The binder covers a largely helical patch of its target, where leucines and tyrosines lie among charged side chains, bordered by loops bearing aromatic rings. That target is a truncated UDP-glucose:glucosyl LPS α-1,2-glucosyltransferase from Enterobacteriaceae, and the binder is an 84-residue minibinder.

Target sequence: MSLFICMTNLQLLIARSIIEKEQLKSVDILFIGDVDNVKNQYYLKKIQPLCRHSSIVSQVSKFSAFKTIHRTRYAKTIMESYAREYHTVYFANFHVPLIHHILSSISFSDIKTIDDGTNNINHKSIMYEHKNITQPSRLISTLMGRKYHKDEILKLDANHYTLFPNRPNIIKTLRELYWYTTTLFLIRIMGLRKYYWVLYILMR

Starting binder sequence: MSKEEKAEKEFAKIAKDALKDMAKVYKKGDKDTLKNLKKIKAKYDKKFKDAKKKYLGEDKKVSLPSAYWAVQFAFDEYEFDLKQ

Structure prediction before any mutation:
Amino acid sequence: MSLFICMTNLQLLIARSIIEKEQLKSVDILFIGDVDNVKNQYYLKKIQPLCRHSSIVSQVSKFSAFKTIHRTRYAKTIMESYAREYHTVYFANFHVPLIHHILSSISFSDIKTIDDGTNNINHKSIMYEHKNITQPSRLISTLMGRKYHKDEILKLDANHYTLFPNRPNIIKTLRELYWYTTTLFLIRIMGLRKYYWVLYILMR
Amino acid sequence: MSKEEKAEKEFAKIAKDALKDMAKVYKKGDKDTLKNLKKIKAKYDKKFKDAKKKYLGEDKKVSLPSAYWAVQFAFDEYEFDLKQ
């Protein structure tokens, strides 16, 4: 059984390609994004025939004043309709606290990461930001049930699916998506500016 | 040219032709636009599968190329726009 945690429609596309590539038979999808956005609902509906369960939830809890406590409870609430155990969990946004709390709410044997657009290869992106968290703050988060932080996920050196196999990535152990044609190569061959939005979408 | 290089050029050509045909149908904007976009998608899905078979074999473990998924995403974008 596999779980995909997606935050963008490009990540849903990557999930569709991984499901086909790996011939995954039992798949759950969690989309974290704007629940009122009709485009998010449209793209989630397109992947639903490939999955057992899917839903869309907001990233922000209404009670943000006590973020860690609320995220733990919110993650448990989100995951009530999901399985308690997965073989593999797939996600992109390993810097996002809600995802850490979701991972803490379930049991799994393996994780695999996917690109978050170009953030993995852009050293100026949020993924490369180093935040110094005090040891008391880290201890408090752990006691509140947050078992994972960005640095711990990076230390796992998970197998990572990338669209840019020849570019340095913040995740060291790369497993390319099976793609003989890259998005940049496609744009170069076409030479048409009006298809540039396809490149932009695939690179995010 | 290697077999892999030939395959990549063929996949890129199929994707280019698919995106071009879809853009023309969408720009025309008649009442049959979505029906015609679905026909174009089906035509090029077959071309991708035939090209995959020719260059990469019939093994189901060999996945469809990134060019296929780029065309799929473009079709999904057009379909979403037309259903609004």

Every structure and every verdict on binding here comes from computation, with no experiment behind it. Each candidate makes substitutions in the template, meaning the best design so far, and replaces it only by scoring above it. The starting binder is the first template.

Problem: Binder Glu8, in the first helix, rests against target Tyr180. What does reversing its charge with E8K do?

Solution: The candidate scores about level with the template, which stays in place. Lys8 only grazes target Trp179, and the binder shifts, trading some contacts elsewhere. The glutamate's contact with the tyrosine probably contributes little.

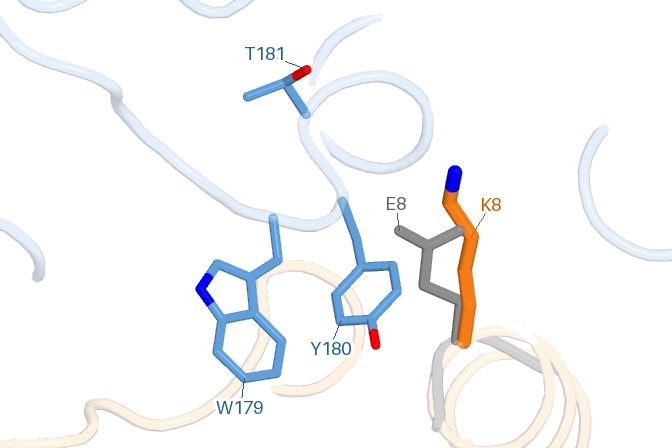
E8K beside target Trp179, Tyr180 and Thr181, with the old side chain gray, the new one orange and target residues blue. Here and below, any dashes link polar atoms that lie close in one sampled model; a bond that most other predictions lack is treated as absent in the text.

Problem: Binder Trp69, in the third helix, lies across target Leu13, Arg16, Ser17, Glu20 and Trp179. How does E8D+W69Q fare, which also shortens the acid touching target Tyr180?

Solution: It scores below the template, and the model cannot place the binder reliably. Losing the broad indole ring is a plausible cause, although the two substitutions are not tested separately.

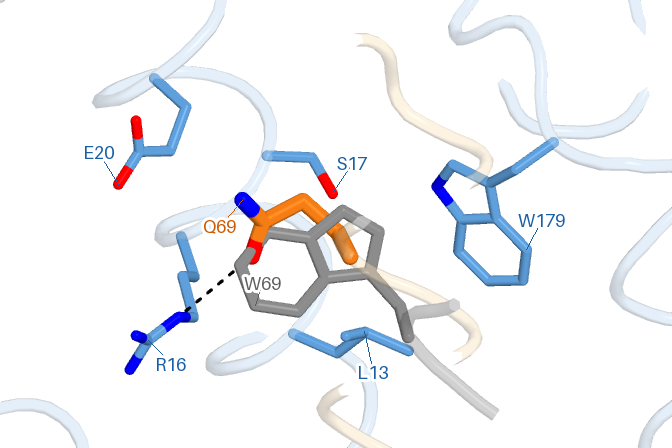
W69Q with target Leu13, Arg16, Ser17, Glu20 and Trp179.

Problem: Binder Asp76, in the third helix, forms salt bridges with target Arg16 and Lys46, touches Tyr42 and Tyr43, and has a backbone hydrogen bond with Tyr42. Does the extra methylene of D76E matter?

Solution: This candidate scores above the template and replaces it, so D76E is carried forward. Glu76 keeps the Arg16 bridge and the tyrosine contacts, but now lies against Lys46 without a salt bridge. The longer side chain may reach the arginine more comfortably while offering more surface for packing.

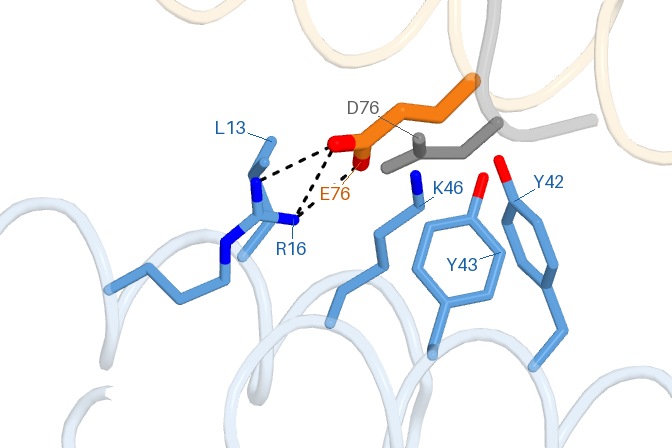
D76E among target Arg16, Tyr42, Tyr43 and Lys46.

Problem: Binder Ala70, in the third helix, just brushes target Leu186. What happens when A70F puts a ring there?

Solution: The result falls below the template. Phe70 reaches target Leu13, Trp179, Thr183 and Leu186, but the binder moves, and its Trp69 leaves target Leu13 and Ser17. The added bulk seems to win its contacts at a neighbour's expense.

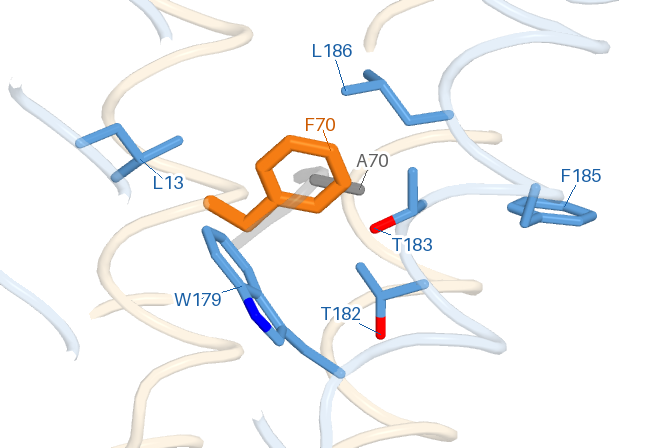
A70F with target Leu13, Trp179, Thr183 and Leu186.

Problem: Late in the third helix, binder Glu77 forms a salt bridge with target Lys39 and a hydrogen bond with Tyr43, while binder Phe80 covers target Val38, Lys39 and Tyr42. Where does E77R+F80A land?

Solution: Far below the template, with no dependable binding arrangement predicted. Arginine would bring positive charge near a lysine, and alanine would leave the ring's patch uncovered. Either could be responsible.

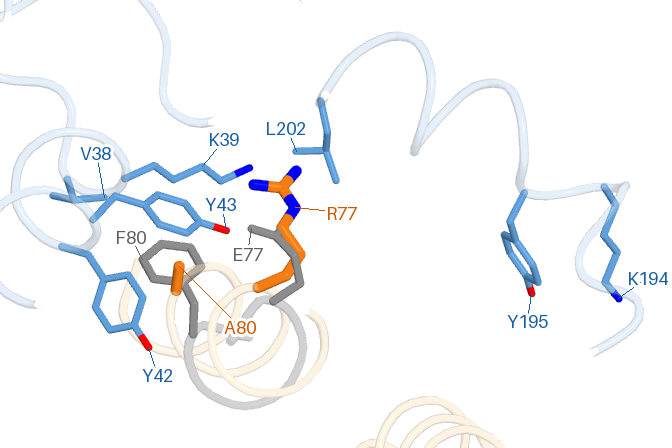
E77R+F80A near target Val38, Lys39, Tyr42 and Tyr43.

Problem: Binder Glu76 pairs with target Arg16 and leans on Tyr42, Tyr43 and Lys46. How does the shorter, neutral amide of E76N compare?

Solution: It scores far below the template. Asn76 retains the tyrosine contacts and the backbone hydrogen bond, but loses Arg16 and Lys46. Since the similarly sized aspartate reaches both, the missing negative charge is the likely cause.

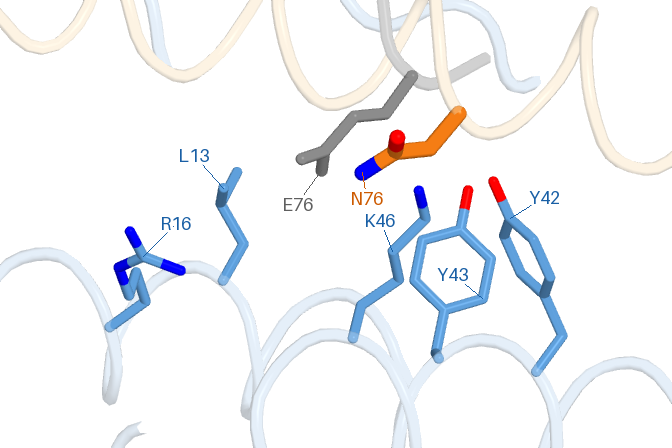
E76N amid target Arg16, Tyr42, Tyr43 and Lys46.

Problem: Binder Pro65, in the loop before the third helix, has no steady target contact, and binder Ser66, in that helix, hydrogen-bonds to target Thr181. What follows from P65I+S66P?

Solution: The pair lands far below the template. Ile65 finds no lasting partner, and Pro66 exchanges the hydrogen bond for contact with target Tyr178 and Trp179 as the binder shifts. Proline restricts the backbone, so moving it along the chain may alter how the helix begins.

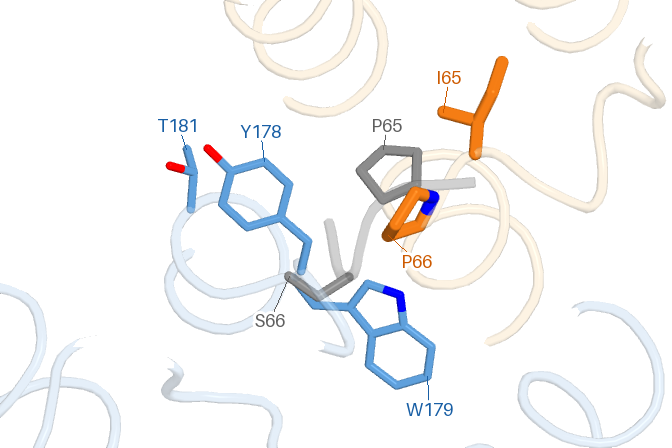
P65I+S66P beside target Tyr178, Trp179 and Thr181.

Problem: Binder Lys16, in the first helix, has no persistent target contact in the template. Binder Glu79, in the third, touches and hydrogen-bonds to target Tyr42 and forms a salt bridge with Lys46. What does K16D+E79D do?

Solution: Its score is far below the template's. The binder shifts, Asp16 stays unengaged, and Asp79 keeps Tyr42 but loses the bridge. The shorter acid may not reach Lys46, though an indirect effect of K16D cannot be excluded.

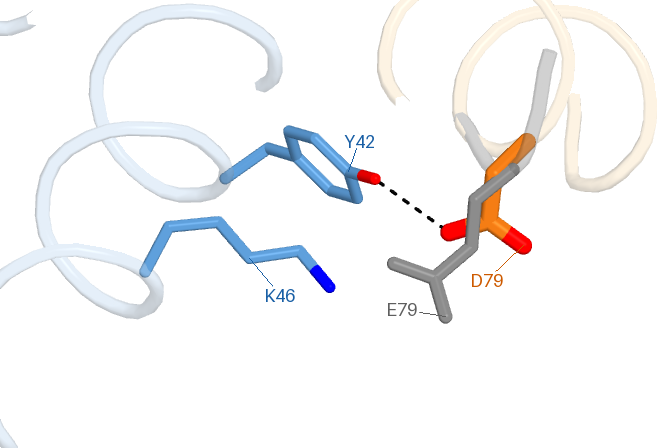
E79D with target Tyr42 and Lys46.

Problem: E76K puts a long, positive side chain where binder Glu76 meets target Arg16, Tyr42, Tyr43 and Lys46. How does it score?

Solution: Below the template. Lys76 touches only the tyrosines, and the binder slides, bringing its first helix against target Phe185 and Leu186. Repulsion from Arg16 and Lys46 is a reasonable inference. Charge alone does not explain why the drop is smaller than with asparagine, but the new contacts may partly compensate.

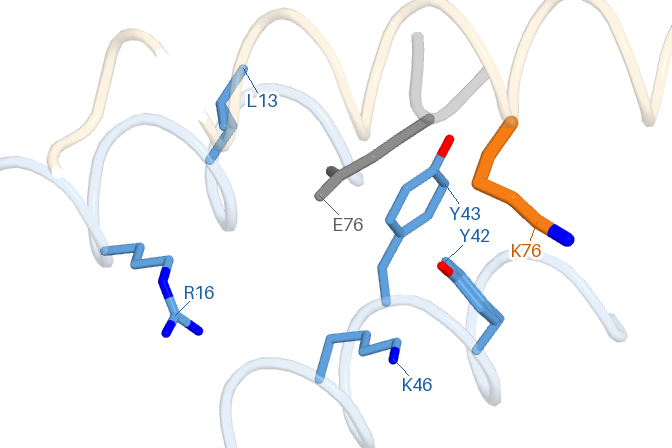
E76K among target Arg16, Tyr42, Tyr43 and Lys46.

Problem: Binder Pro65 has no regular partner, whereas binder Trp69 sits on target Leu13, Arg16 and Ser17. What comes of P65V+W69M, which keeps both positions nonpolar?

Solution: The candidate scores far below the template. The binder docks differently, with Val65 on target Leu163 and Leu177, and Met69 on target Leu13, Ile14 and Leu163. A flexible methionine may not fix the orientation as a flat ring does, but the loop substitution could also contribute.

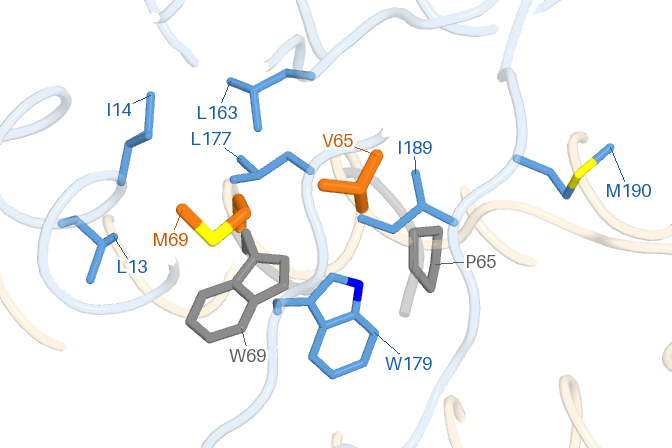
P65V+W69M near target Leu13, Ile14, Leu163 and Leu177, with the old binder laid onto the new pose.

Problem: In the third helix, binder Glu76 forms a salt bridge with target Arg16, and binder Asp81 with target Lys194. How does E76D+D81K turn out?

Solution: It comes in below the template. The binder shifts, Asp76 bridges to target Arg16 and Lys46 as it did originally, and Lys81 has no stable partner. Undoing D76E could account for the drop, so the cost of losing the Lys194 bridge is uncertain.

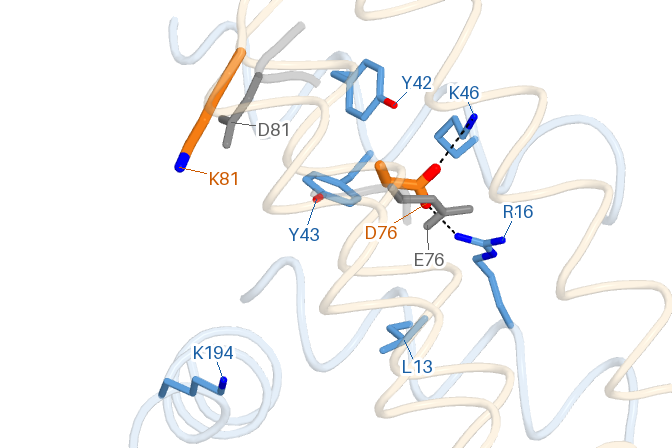
E76D+D81K with target Arg16, Tyr42, Lys46 and Lys194.

Problem: W69N exchanges the binder's indole, lying over target Leu13, Arg16 and Ser17, for a small polar amide. What is the effect?

Solution: The score drops far below the template's. Asn69 hydrogen-bonds to target Glu20, but the ring's packing is gone. As the binder shifts, its Glu76 and Glu79 stop resting on target Tyr43 and Tyr42, respectively. This lone substitution suggests that the tryptophan helps seat the whole helix.

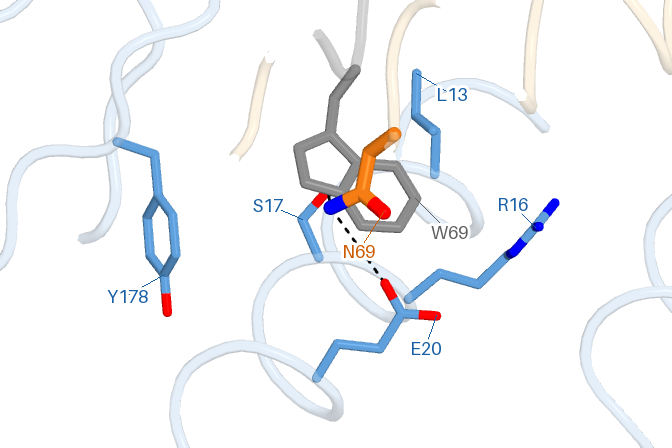
W69N beside target Leu13, Arg16, Ser17 and Glu20.

Problem: Binder Phe73, midway along the third helix, nestles against target Leu10, Leu13 and Tyr43, and binder Phe80 against target Val38, Lys39 and Tyr42. How do the nonaromatic side chains of F73M+F80V perform?

Solution: They put the candidate far below the template, and no trustworthy complex emerges. Hydrophobicity alone appears insufficient at one or both positions, where the size and flatness of a ring may matter.

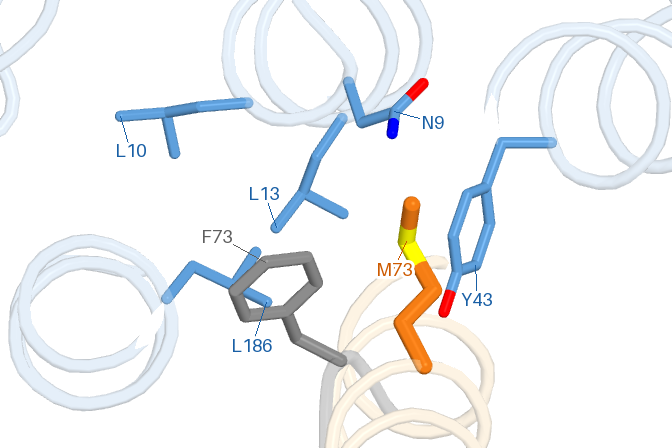
F73M with target Leu10, Leu13 and Tyr43.

Problem: Binder Ser63, in the loop, touches target Lys21, and binder Glu79 engages target Tyr42 and Lys46. What results from S63D+E79D?

Solution: This pair scores far below the template, leaving the binder's placement unresolved. An acid near Lys21 might seem attractive, but there are no reliable contacts to explain the outcome. Both candidates containing E79D fall steeply, which casts suspicion on it without isolating it.

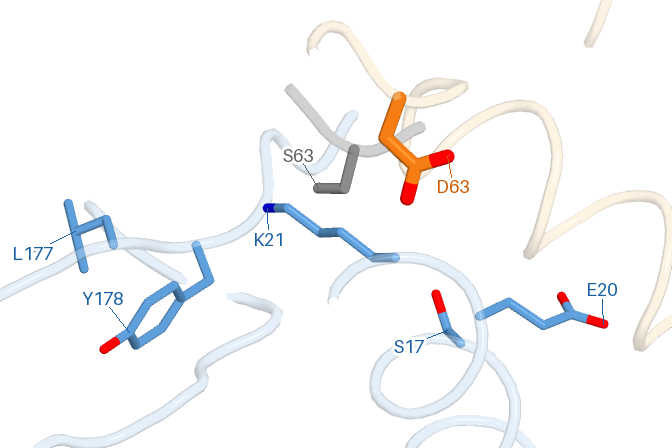
S63D near target Ser17, Glu20 and Lys21.

Problem: Binder Lys60, in the loop, has a backbone hydrogen bond with target Gln23, and binder Trp69 spans target Leu13, Arg16 and Ser17. Where does K60L+W69R stand?

Solution: Far below the template, without a credible docked position. Arginine is large, but it would set positive charge beside target Arg16 and cover Leu13 poorly. That reading agrees with the other tryptophan replacements, though the share of K60L is unknown.

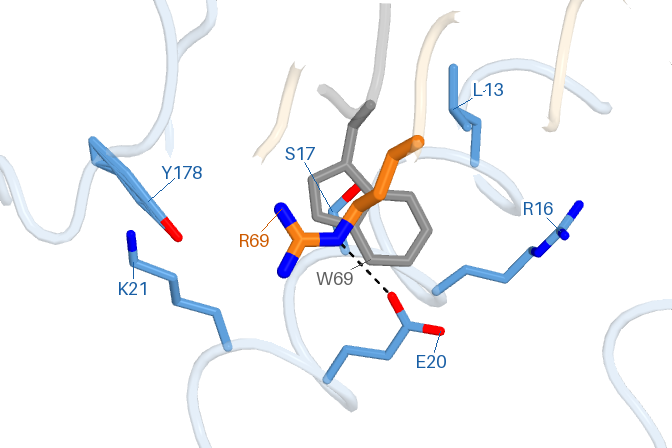
W69R with target Leu13, Arg16, Ser17 and Glu20.

Problem: Binder Ser66 hydrogen-bonds to target Thr181, and binder Glu76 pairs with target Arg16. What happens with S66P+E76D?

Solution: The candidate ends up far below the template. Pro66 meets target Trp179 and Tyr180, Asp76 bridges to target Arg16 and Lys46, and the shifted binder's Glu79 no longer rests on target Tyr42. The drop exceeds what simply undoing D76E should cost, so proline probably adds a penalty.

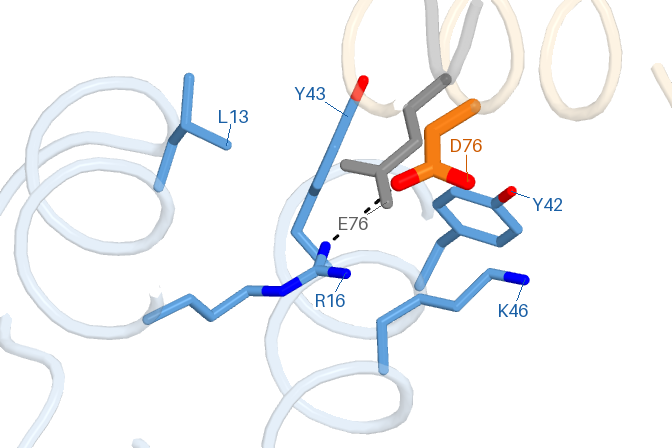
E76D amid target Arg16, Tyr42, Tyr43 and Lys46.

Problem: E8D+F80V shortens binder Glu8, next to target Tyr180, and binder Phe80, over target Val38, Lys39 and Tyr42. How does it compare?

Solution: It scores far below the template, and the model settles on no convincing complex. Position 8 has tolerated a charge reversal, so F80V is the likelier cause, though it is not tested alone. Valine covers less surface and is less at home in a helix.

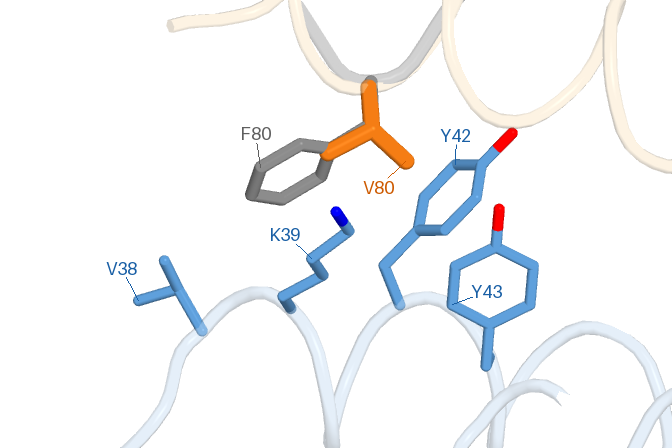
F80V by target Val38, Lys39 and Tyr42, with the variant laid onto the earlier design's pose.

Problem: Binder Glu8 touches target Tyr180, and binder Ser66 has its hydrogen bond with target Thr181. What does E8K+S66M bring?

Solution: The candidate scores above the template and takes its place. The binder shifts, Lys8 makes no consistent contact, and Met66 settles against target Leu163 and Trp179. E8K alone changes little in the starting binder, so methionine probably supplies the gain, reaching a nonpolar patch without proline's backbone constraint.

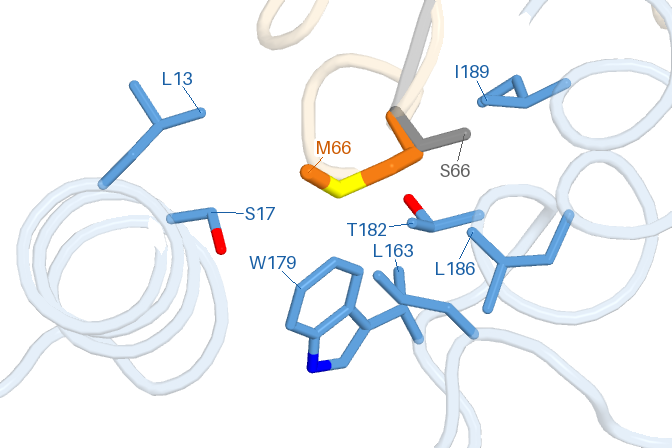
S66M near target Leu163 and Trp179, with the old binder laid onto the new pose.

The best design overall carries E8K+S66M+D76E. It scores far above the starting binder, and its interface is predicted with confidence.

Final binder sequence: MSKEEKAKKEFAKIAKDALKDMAKVYKKGDKDTLKNLKKIKAKYDKKFKDAKKKYLGEDKKVSLPMAYWAVQFAFEEYEFDLKQ

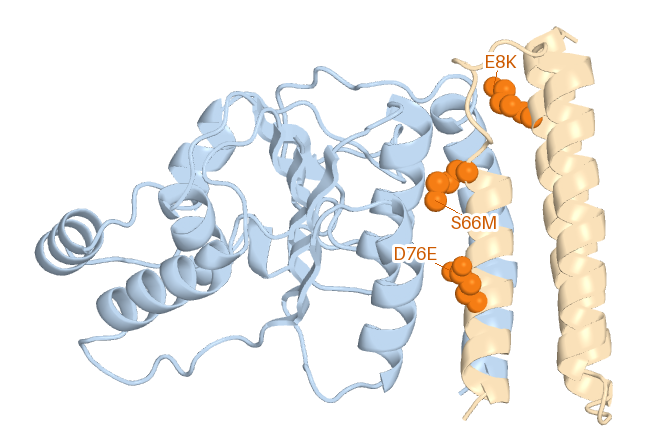
The whole final complex, with the target pale blue, the binder pale orange and the side chains changed by E8K+S66M+D76E as orange spheres.

The predictions favor a binder whose third helix carries the interface with rings and acids. The binder's rings are Trp69 over target Leu13, Arg16 and Ser17; Phe73 against target Leu10, Leu13 and Tyr43; and Phe80 over target Val38, Lys39 and Tyr42. The evidence is most direct for Trp69, because the phenylalanines change only in paired substitutions.

Among the binder's acids, glutamate is the preferred residue tried at position 76, facing target Arg16. Binder Glu77 and Glu79 also appear worth keeping, pairing with target Lys39 and Lys46 while hydrogen-bonding to the tyrosines. At binder position 66, a flexible nonpolar side chain such as methionine seems to suit target Leu163 and Trp179, whereas position 8 accepts either glutamate or lysine.

For predicted binding, the things to avoid are removing the rings, neutralizing or reversing the charge at position 76, crowding position 70 with phenylalanine, and probably shortening Glu79 or putting proline at position 66. New contacts seem to help only when the rings and acids keep their places.